Engineer: The starting design is a 63-residue minibinder against a DUF4178 domain-containing protein from Eubacteriales.

Target sequence: MLLDITAPIIPFEGFGEIKLYSTRDELKDLLEMEGVTSKIIFDDWIQYDIQNNIELLFHLKNNKLFRITTLDNYKGKLFEKIGVGTTAEDMLKFEPSFIYDDFEEVWESDKGVFIEMDAETNKVRWISVYIPELDLENFEDCKW

Starting binder: MSAEEVLRKILALKPKLSEEEFSSLLSKFEKNPDSMQYRVSPTGIQKFLVNGELVFYYREKRR

Predicted complex (target, then binder):
């Protein structure tokens, strides 16, 4: 599968053809591309950086994708309007429901998405979609 | 999550913590091993709670 860096960012679903809950086996061709790096974090998560386009997080207990995050080269948009490089002013104009969480240091909504700003430019940098189970106390049991 | 699994999460943090931070977290676990809970926020903040009270957290610096 070729990576479409312009594909839409869709909360609860994924980035275009890359779907939350997909296994590492299902995404094998993407993960084995040139310019893909990985590391294990927190003992049992594996994080992939796909050519500075997207970051993928899988849990090693069930091999399923639970979070997808934009990196610097991604061009696709959330709600057709918000992407990497969007100003904070425009982001809030387009989606006034975002609330800043001081502890998590992100703009978040109850729509399964959070946004991290570039500290120097105050523009959108990392847009993450994730499975709802990540918010649950039993996420680490991997029953999802 | 069992106390054994919580301990494994603590041990995985050891290379990322100072010796003082690690010793503090481990001591809190040893006082309340069956009462400590482990959660990870959507942004990846690792949280350790005892009786619902946050007693330790670790945020991986993204850059």
């Amino acid at each position: 599968m070729l990576l479409d860096i312009t594909a839409p960012i869709i909360p609860f679903e994924g980035f275009g053809e890359i779907k939350l809950y997909s296994t590492r086996d299902e995404l094998k061709d993407l993960l084995e591309m040139e310019g893909v790096t990985s590391k294990i974090i927190f003992d049992d998560w594996i994080q992939y950086d796909i050519q500075n386009n997207i970051e993928l997080l899988f849990h090693l207990k069930n091999n399923k994708l639970f979070r997808i995050t934009t990196l610097d080269n991604y061009k696709g948009k959330l709600f057709e309007k918000i992407g990497v490089g969007t100003t904070a002013e425009d982001m809030l104009k387009f989606e006034p429901s975002f609330i800043y969480d001081d502890f998590e240091e992100v703009w978040e909504s109850d729509k399964g998405v959070f946004i991290e700003m570039d500290a120097e430019t105050n523009k959108v940098r990392w847009i993450s979609v994730y499975i709802p189970e990540l918010d649950l106390e039993n996420f680490e049991d991997c029953k999802w | 999550m069992s106390a054994e699994e919580v301990l494994r999460k603590i041990l995985a943090l050891k290379p990322k913590l100072s010796e003082e931070e690690f010793s503090s977290l481990l001591s809190k676990f040893e006082k309340n091993p069956d009462s400590m809970q482990y959660r990870v926020s959507p942004t990846g903040i690792q949280k350790f709670l005892v009786n619902g009270e946050l007693v330790f957290y670790y945020r991986e610096k993204r850059r």

How does it sit on the target?

Analyst: All structures and binding outcomes here are computed, not measured. The binder's Pro42 and Thr43 form a loop between strands 1 and 2 that rests against target Val106, Phe114, Tyr130 and Leu134. On the strands, binder Val40 and Gln46 meet target Phe42, while binder Ile45, Lys47 and Tyr57 gather around target Phe103. Helix 1 and the C-terminal tail add salt bridges.

Engineer: That is our running best. What does Pro42Phe do in the binder's loop?

Analyst: It is predicted to bind about as tightly. Phenylalanine keeps proline's packing and its backbone hydrogen bond to target Arg67, and also reaches target Glu104, Val106 and Glu108. The extra contact brings no clear gain, so proline stays.

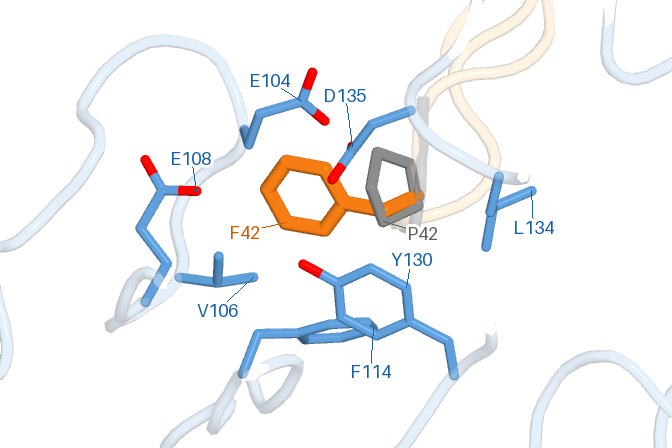
Pro42Phe, with the old side chain gray, the new one orange and target residues, including Phe114, Tyr130 and Leu134, blue. In every panel, a dashed line is a polar contact in that particular model; the discussion ignores those that don't recur across predictions.

Engineer: And Lys47Arg, on strand 2?

Analyst: The change is computed to be neutral. Lysine lies against target Phe103 and pairs with target Glu104, whereas arginine holds no lasting contact. That suggests lysine contributes little here, though it remains in the running best.

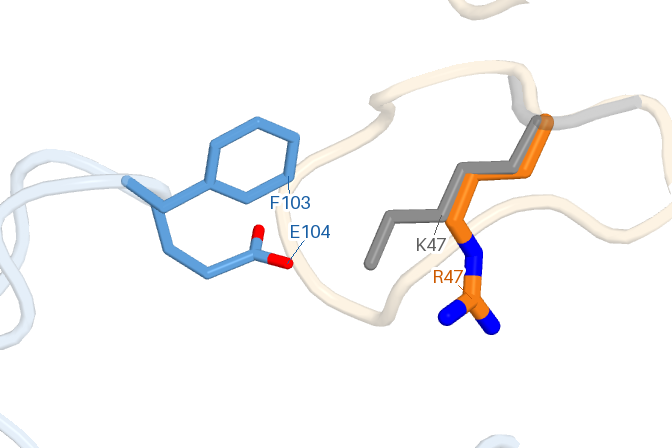
Lys47Arg beside target Phe103 and Glu104.

Engineer: What about Thr43Met with Gly44Val, where the loop enters strand 2?

Analyst: This variant is predicted to bind far more weakly and is dropped. Threonine hydrogen-bonds to target Glu104 and fits against target Val106 and Phe114, while glycine just grazes the target. The variant cannot be placed reliably, so its contacts are unknown. Added bulk may crowd or distort the turn, but neither change can be blamed alone.

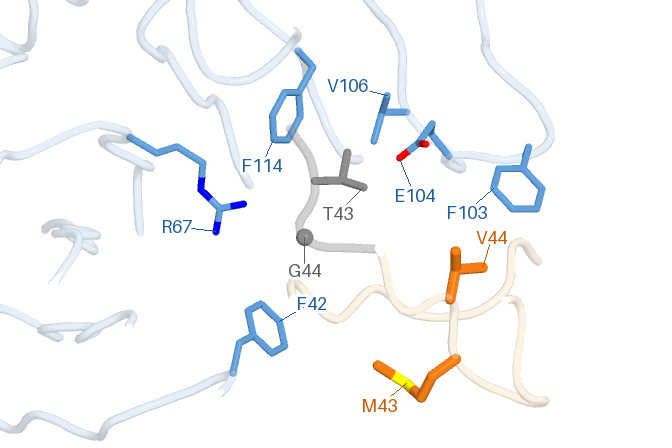
Thr43Met and Gly44Val laid onto the earlier pose, with target Arg67, Glu104 and Phe114.

Engineer: How does Ser23Asn fare, on helix 2?

Analyst: Predicted binding is essentially unchanged, and serine stays. Neither side chain engages the target. A backbone hydrogen bond appears between binder Met1 and target Asp141, without evident benefit.

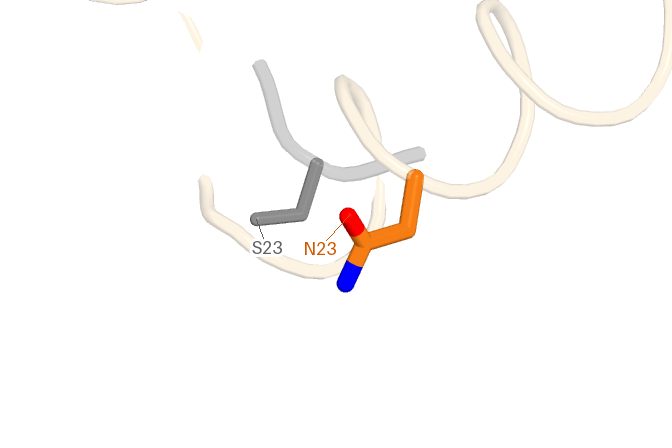
Ser23Asn, with no target residue close enough to draw.

Engineer: Suppose Lys47Phe on strand 2 comes with Arg63Lys in the tail?

Analyst: The pair is computed to be unfavorable and is set aside. Phenylalanine keeps none of lysine's contacts with target Phe103 and Glu104. Binder residue 63 trades packing against target Trp126 for a backbone hydrogen bond to target Arg125. Elsewhere, helix 1 gains contact with target Phe42, but loses its salt bridge to target Lys61 and brings binder Lys16 near the like-charged target Lys39. The trial does not separate the two changes.

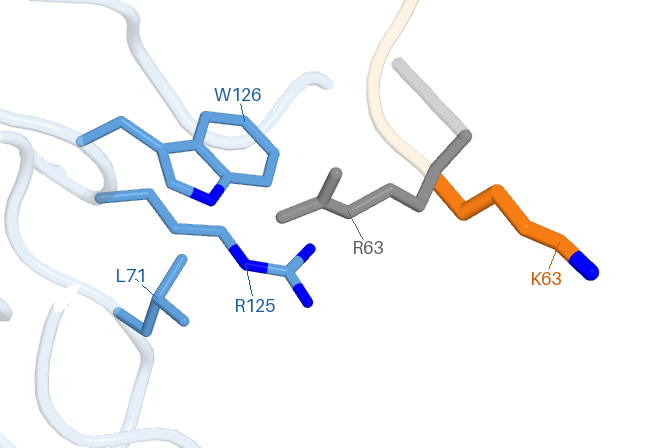
Arg63Lys with target Leu71, Arg125 and Trp126.

Engineer: What of Arg8Gln on helix 1, together with Gln46Glu on strand 2?

Analyst: They are predicted to leave binding much as it is, and neither is kept. Binder residue 8 loses only a glancing touch on target Asp43, and residue 46 still leans on target Phe42. Binder Lys61 gains a salt bridge to target Glu105 while binder Glu5 loses its own, among other shifts that may cancel.

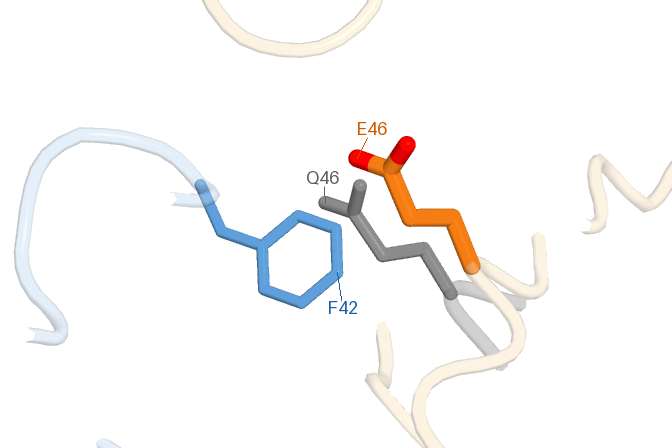
Gln46Glu beside target Phe42.

Engineer: And Thr43Asn alone, in the loop?

Analyst: It is computed to be neutral, so threonine remains. Asparagine still touches target Val106 and Phe114, and its hydrogen bond goes to the backbone of target Glu104. Another small polar residue can apparently do this job.

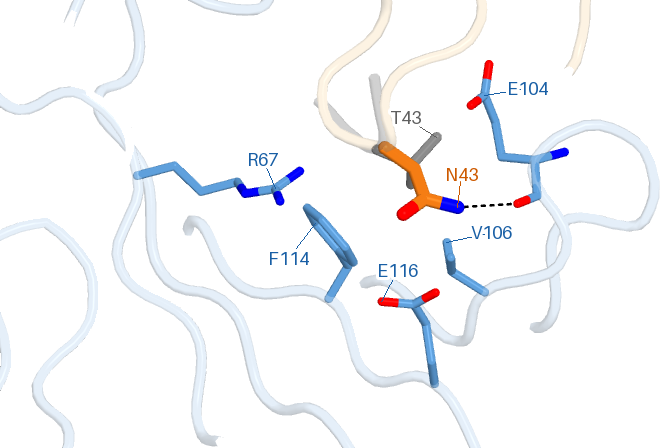
Thr43Asn among target Glu104, Val106 and Phe114.

Engineer: What happens with Phe22Tyr, on helix 2?

Analyst: Predicted binding holds level, and the change is not kept. Neither ring makes a steady contact with the target, so the added hydroxyl has no evident partner there.

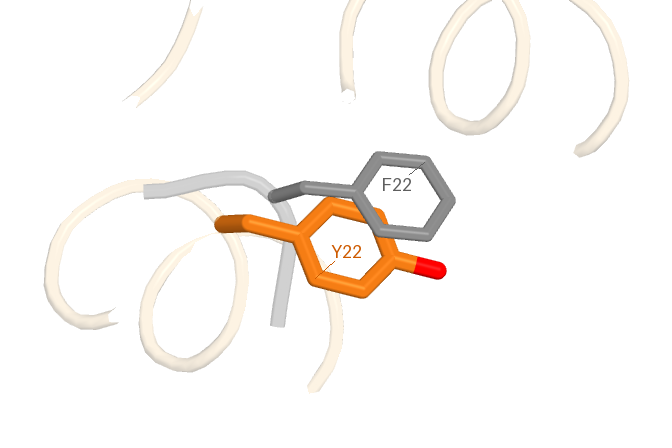
Phe22Tyr, with no target residue near enough to show.

Engineer: How about Lys9Gln, on helix 1?

Analyst: It is predicted to bind about equally well. A salt bridge to target Asp44 gives way to a hydrogen bond with target Asp43, and binder Glu5 parts from target Lys61. These charge pairs seem dispensable, though lysine stays.

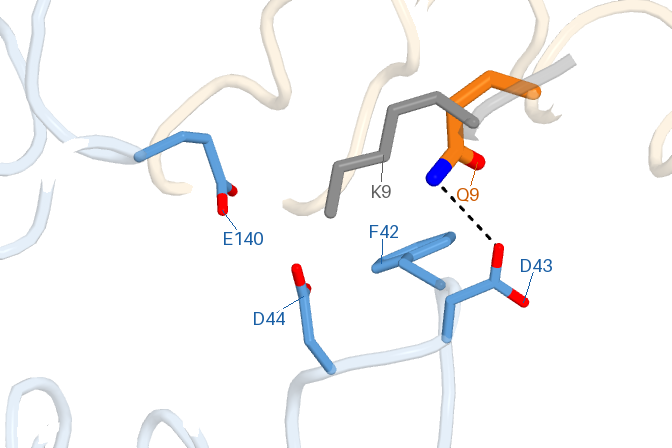
Lys9Gln near target Asp43 and Asp44.

Engineer: And Ala12Arg, a turn further along?

Analyst: The computed effect is neutral, so it is not adopted. Alanine has no stable contact, while arginine lies against target Asp43 and forms a salt bridge. The cost of ordering and desolvating a long charged side chain may offset that attraction.

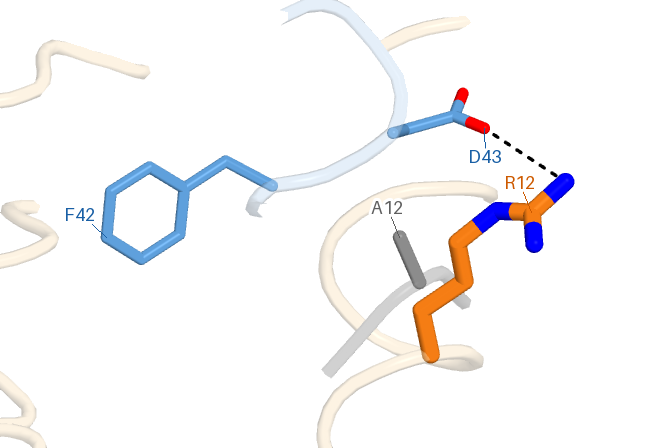
Ala12Arg near target Phe42 and Asp43.

Engineer: What does Arg63Tyr do at the binder's C-terminus?

Analyst: It makes little predicted difference. Arginine rests against target Trp126, whereas tyrosine only brushes it, so close packing there seems optional in this design. Arginine stays.

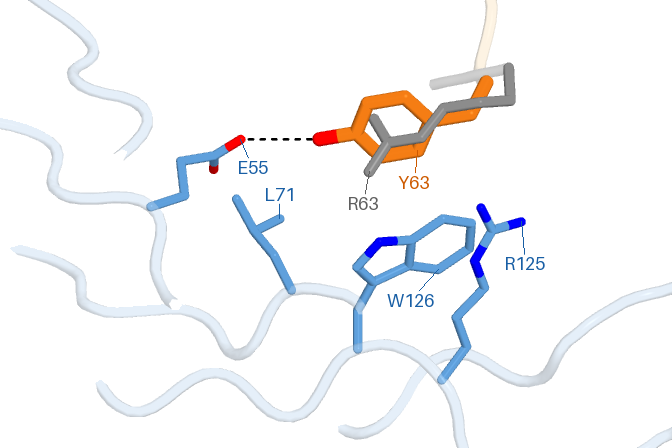
Arg63Tyr with target Glu55, Leu71 and Trp126.

Engineer: And its neighbor in the tail, Arg62Asp?

Analyst: This too is computed to be neutral and is not kept. Aspartate gives up arginine's salt bridges to target Glu55 and Glu116 and its packing against target Trp126. However, binder Arg63 takes over the pairing with target Glu116, and a positive charge leaves the vicinity of target Arg67, which may compensate.

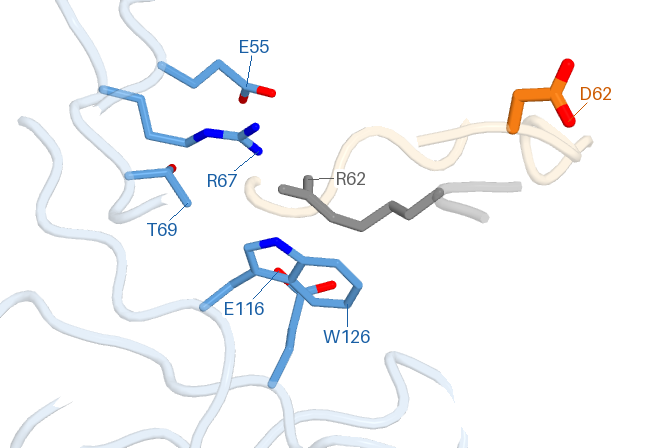
Arg62Asp with target Glu55, Arg67, Glu116 and Trp126.

Engineer: What about Arg59Asn, on strand 3?

Analyst: Binding is predicted to be about the same. The shorter side chain loses the salt bridge to target Glu105 and only skims target Phe103, while binder Lys61 replaces binder Arg62 as the partner of target Glu116. The starting design is still the running best.

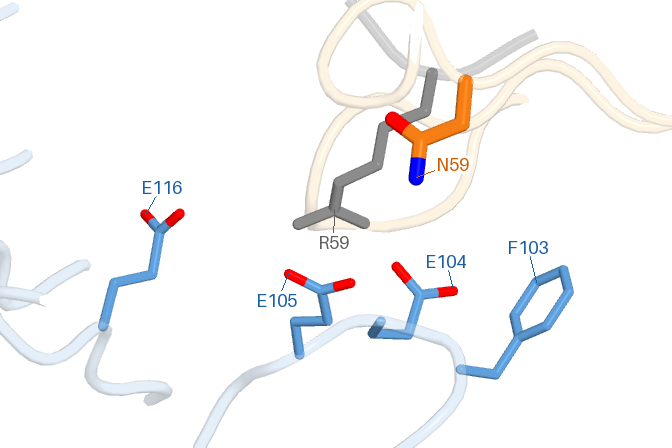
Arg59Asn near target Phe103 and Glu105.

Engineer: How does Ala12Tyr on helix 1 do with Lys47Met on strand 2?

Analyst: This variant is predicted to bind more tightly and becomes the running best. Unlike alanine, tyrosine spreads over target Ile41, Phe42 and Asp43 and hydrogen-bonds to the backbone of that Phe42. Methionine keeps contact with target Phe103 but gives up the salt bridge to target Glu104. Covering nonpolar surface plausibly helps, though either change or both could be responsible.

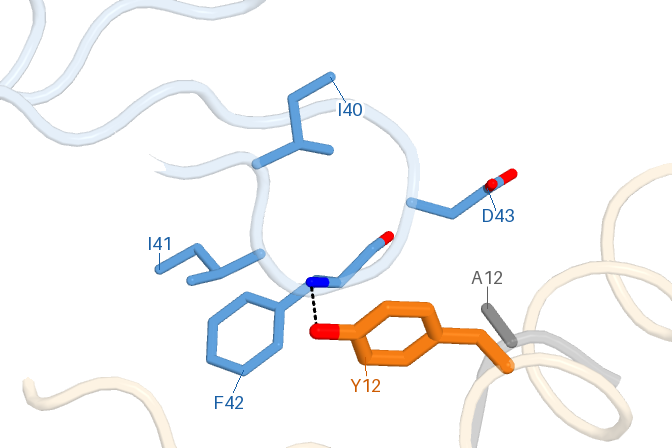
Ala12Tyr with target Ile41, Phe42 and Asp43.

Engineer: On that design, what do Thr43Ile and Gly44Pro do at the loop's end?

Analyst: They are computed to be strongly unfavorable and are discarded. No dependable placement emerges for the variant. Isoleucine lacks threonine's hydroxyl for bonding to target Glu104, and proline restricts a backbone that glycine leaves free. As with Thr43Met and Gly44Val, both the polar residue and the glycine are gone, so the cause remains unresolved.

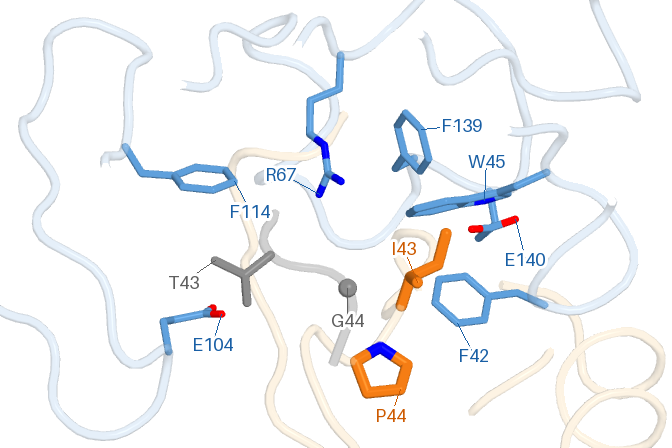
Thr43Ile and Gly44Pro laid onto the earlier pose, with target Phe42, Arg67 and Glu104.

Engineer: And Arg62Phe, in the tail?

Analyst: It is computed to be favorable and joins the running best. Arginine sits by target Glu55 and Glu116, close to the like-charged target Arg67. Phenylalanine instead settles against target Ile41, Phe42, Trp45 and Leu57, with a backbone hydrogen bond to target Gln47. Binder Glu60 now touches target Ile41, and binder Arg63 pairs with target Glu116. Since aspartate here is neutral in the starting design, the gain probably comes from filling a hydrophobic patch more than from removing arginine.

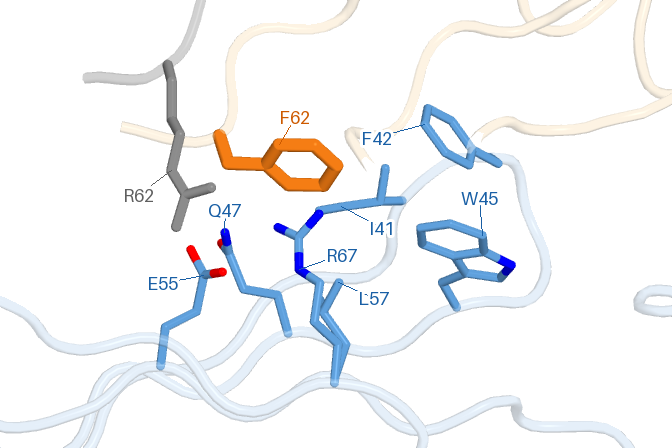
Arg62Phe with target Ile41, Phe42, Trp45 and Leu57.

Engineer: What does Arg63Lys do by itself, next to that phenylalanine?

Analyst: The design is predicted to bind more weakly, so arginine stays. Arginine bridges target Glu55 and Glu116 and lies against target Leu71 and Trp126. Of those, lysine keeps only Glu116 and Trp126, and binder Phe62 also loses target Ile41 and Phe42. The broad guanidinium group may brace this arrangement of the tail in a way that charge alone cannot.

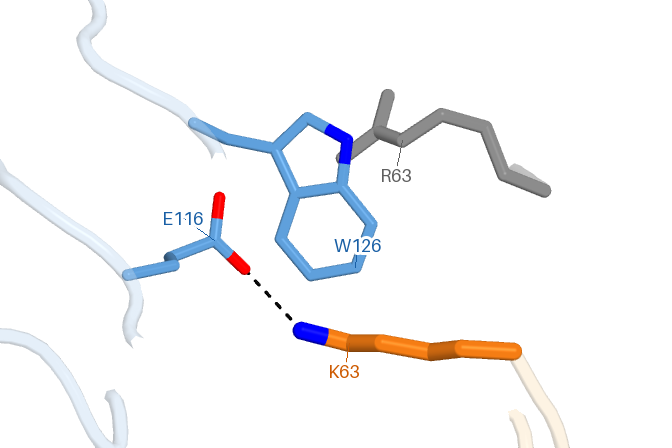
Arg63Lys with target Glu116 and Trp126, the old binder laid onto the new pose.

Engineer: How about Met47Tyr, on strand 2?

Analyst: It is predicted to bind more tightly and is kept. In the running best, methionine only grazes target Phe103. Tyrosine packs against that ring and hydrogen-bonds to target Glu104, although binder Arg59 loses its salt bridge to target Glu105. Lysine reaches the same partners as tyrosine, but a rigid ring with a polar tip may hold them more effectively.

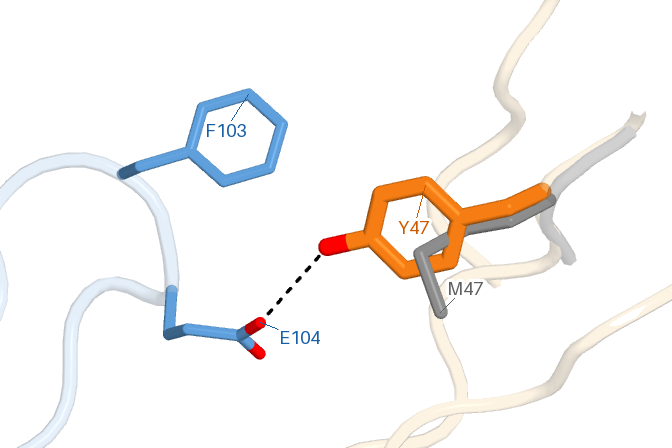
Met47Tyr beside target Phe103 and Glu104.

Engineer: Which design is best overall?

Analyst: The one carrying Ala12Tyr, Lys47Tyr and Arg62Phe relative to the start. It is predicted to bind far more tightly than the starting design, with a confidently modelled interface.

Its sequence: MSAEEVLRKILYLKPKLSEEEFSSLLSKFEKNPDSMQYRVSPTGIQYFLVNGELVFYYREKFR

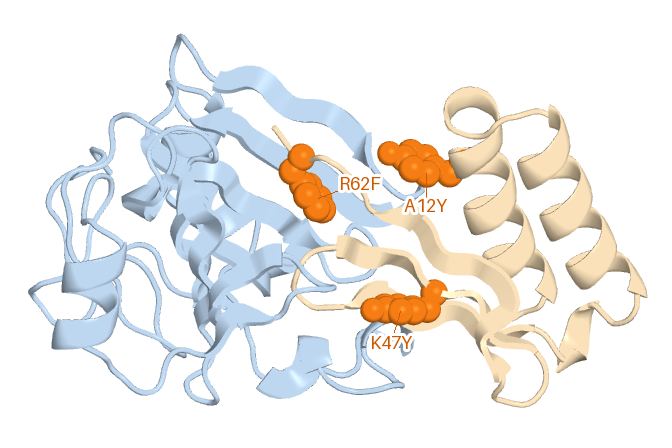
The whole final complex, target pale blue and binder pale orange, with binder Tyr12, Tyr47 and Phe62 as orange spheres.

Engineer: So what does this target want from a binder?

Analyst: The predictions favor aromatic side chains on its nonpolar patches. Binder Tyr12 and Phe62 cover target Ile41 and Phe42, alongside binder Val40, though Tyr12 is never tested alone. Binder Ile45, Tyr47 and Tyr57 surround target Phe103, with Tyr47 also bonding to target Glu104. In the binder's central loop, they favor proline or phenylalanine at 42, a small polar residue at 43 and keeping Gly44. Once binder Phe62 is present, they prefer arginine to lysine at 63.

They argue against replacing binder Thr43 and Gly44 together with larger nonpolar residues. Little predicted gain comes from the helix 2 changes or from rearranging peripheral salt bridges, and extra contacts alone do not guarantee tighter predicted binding.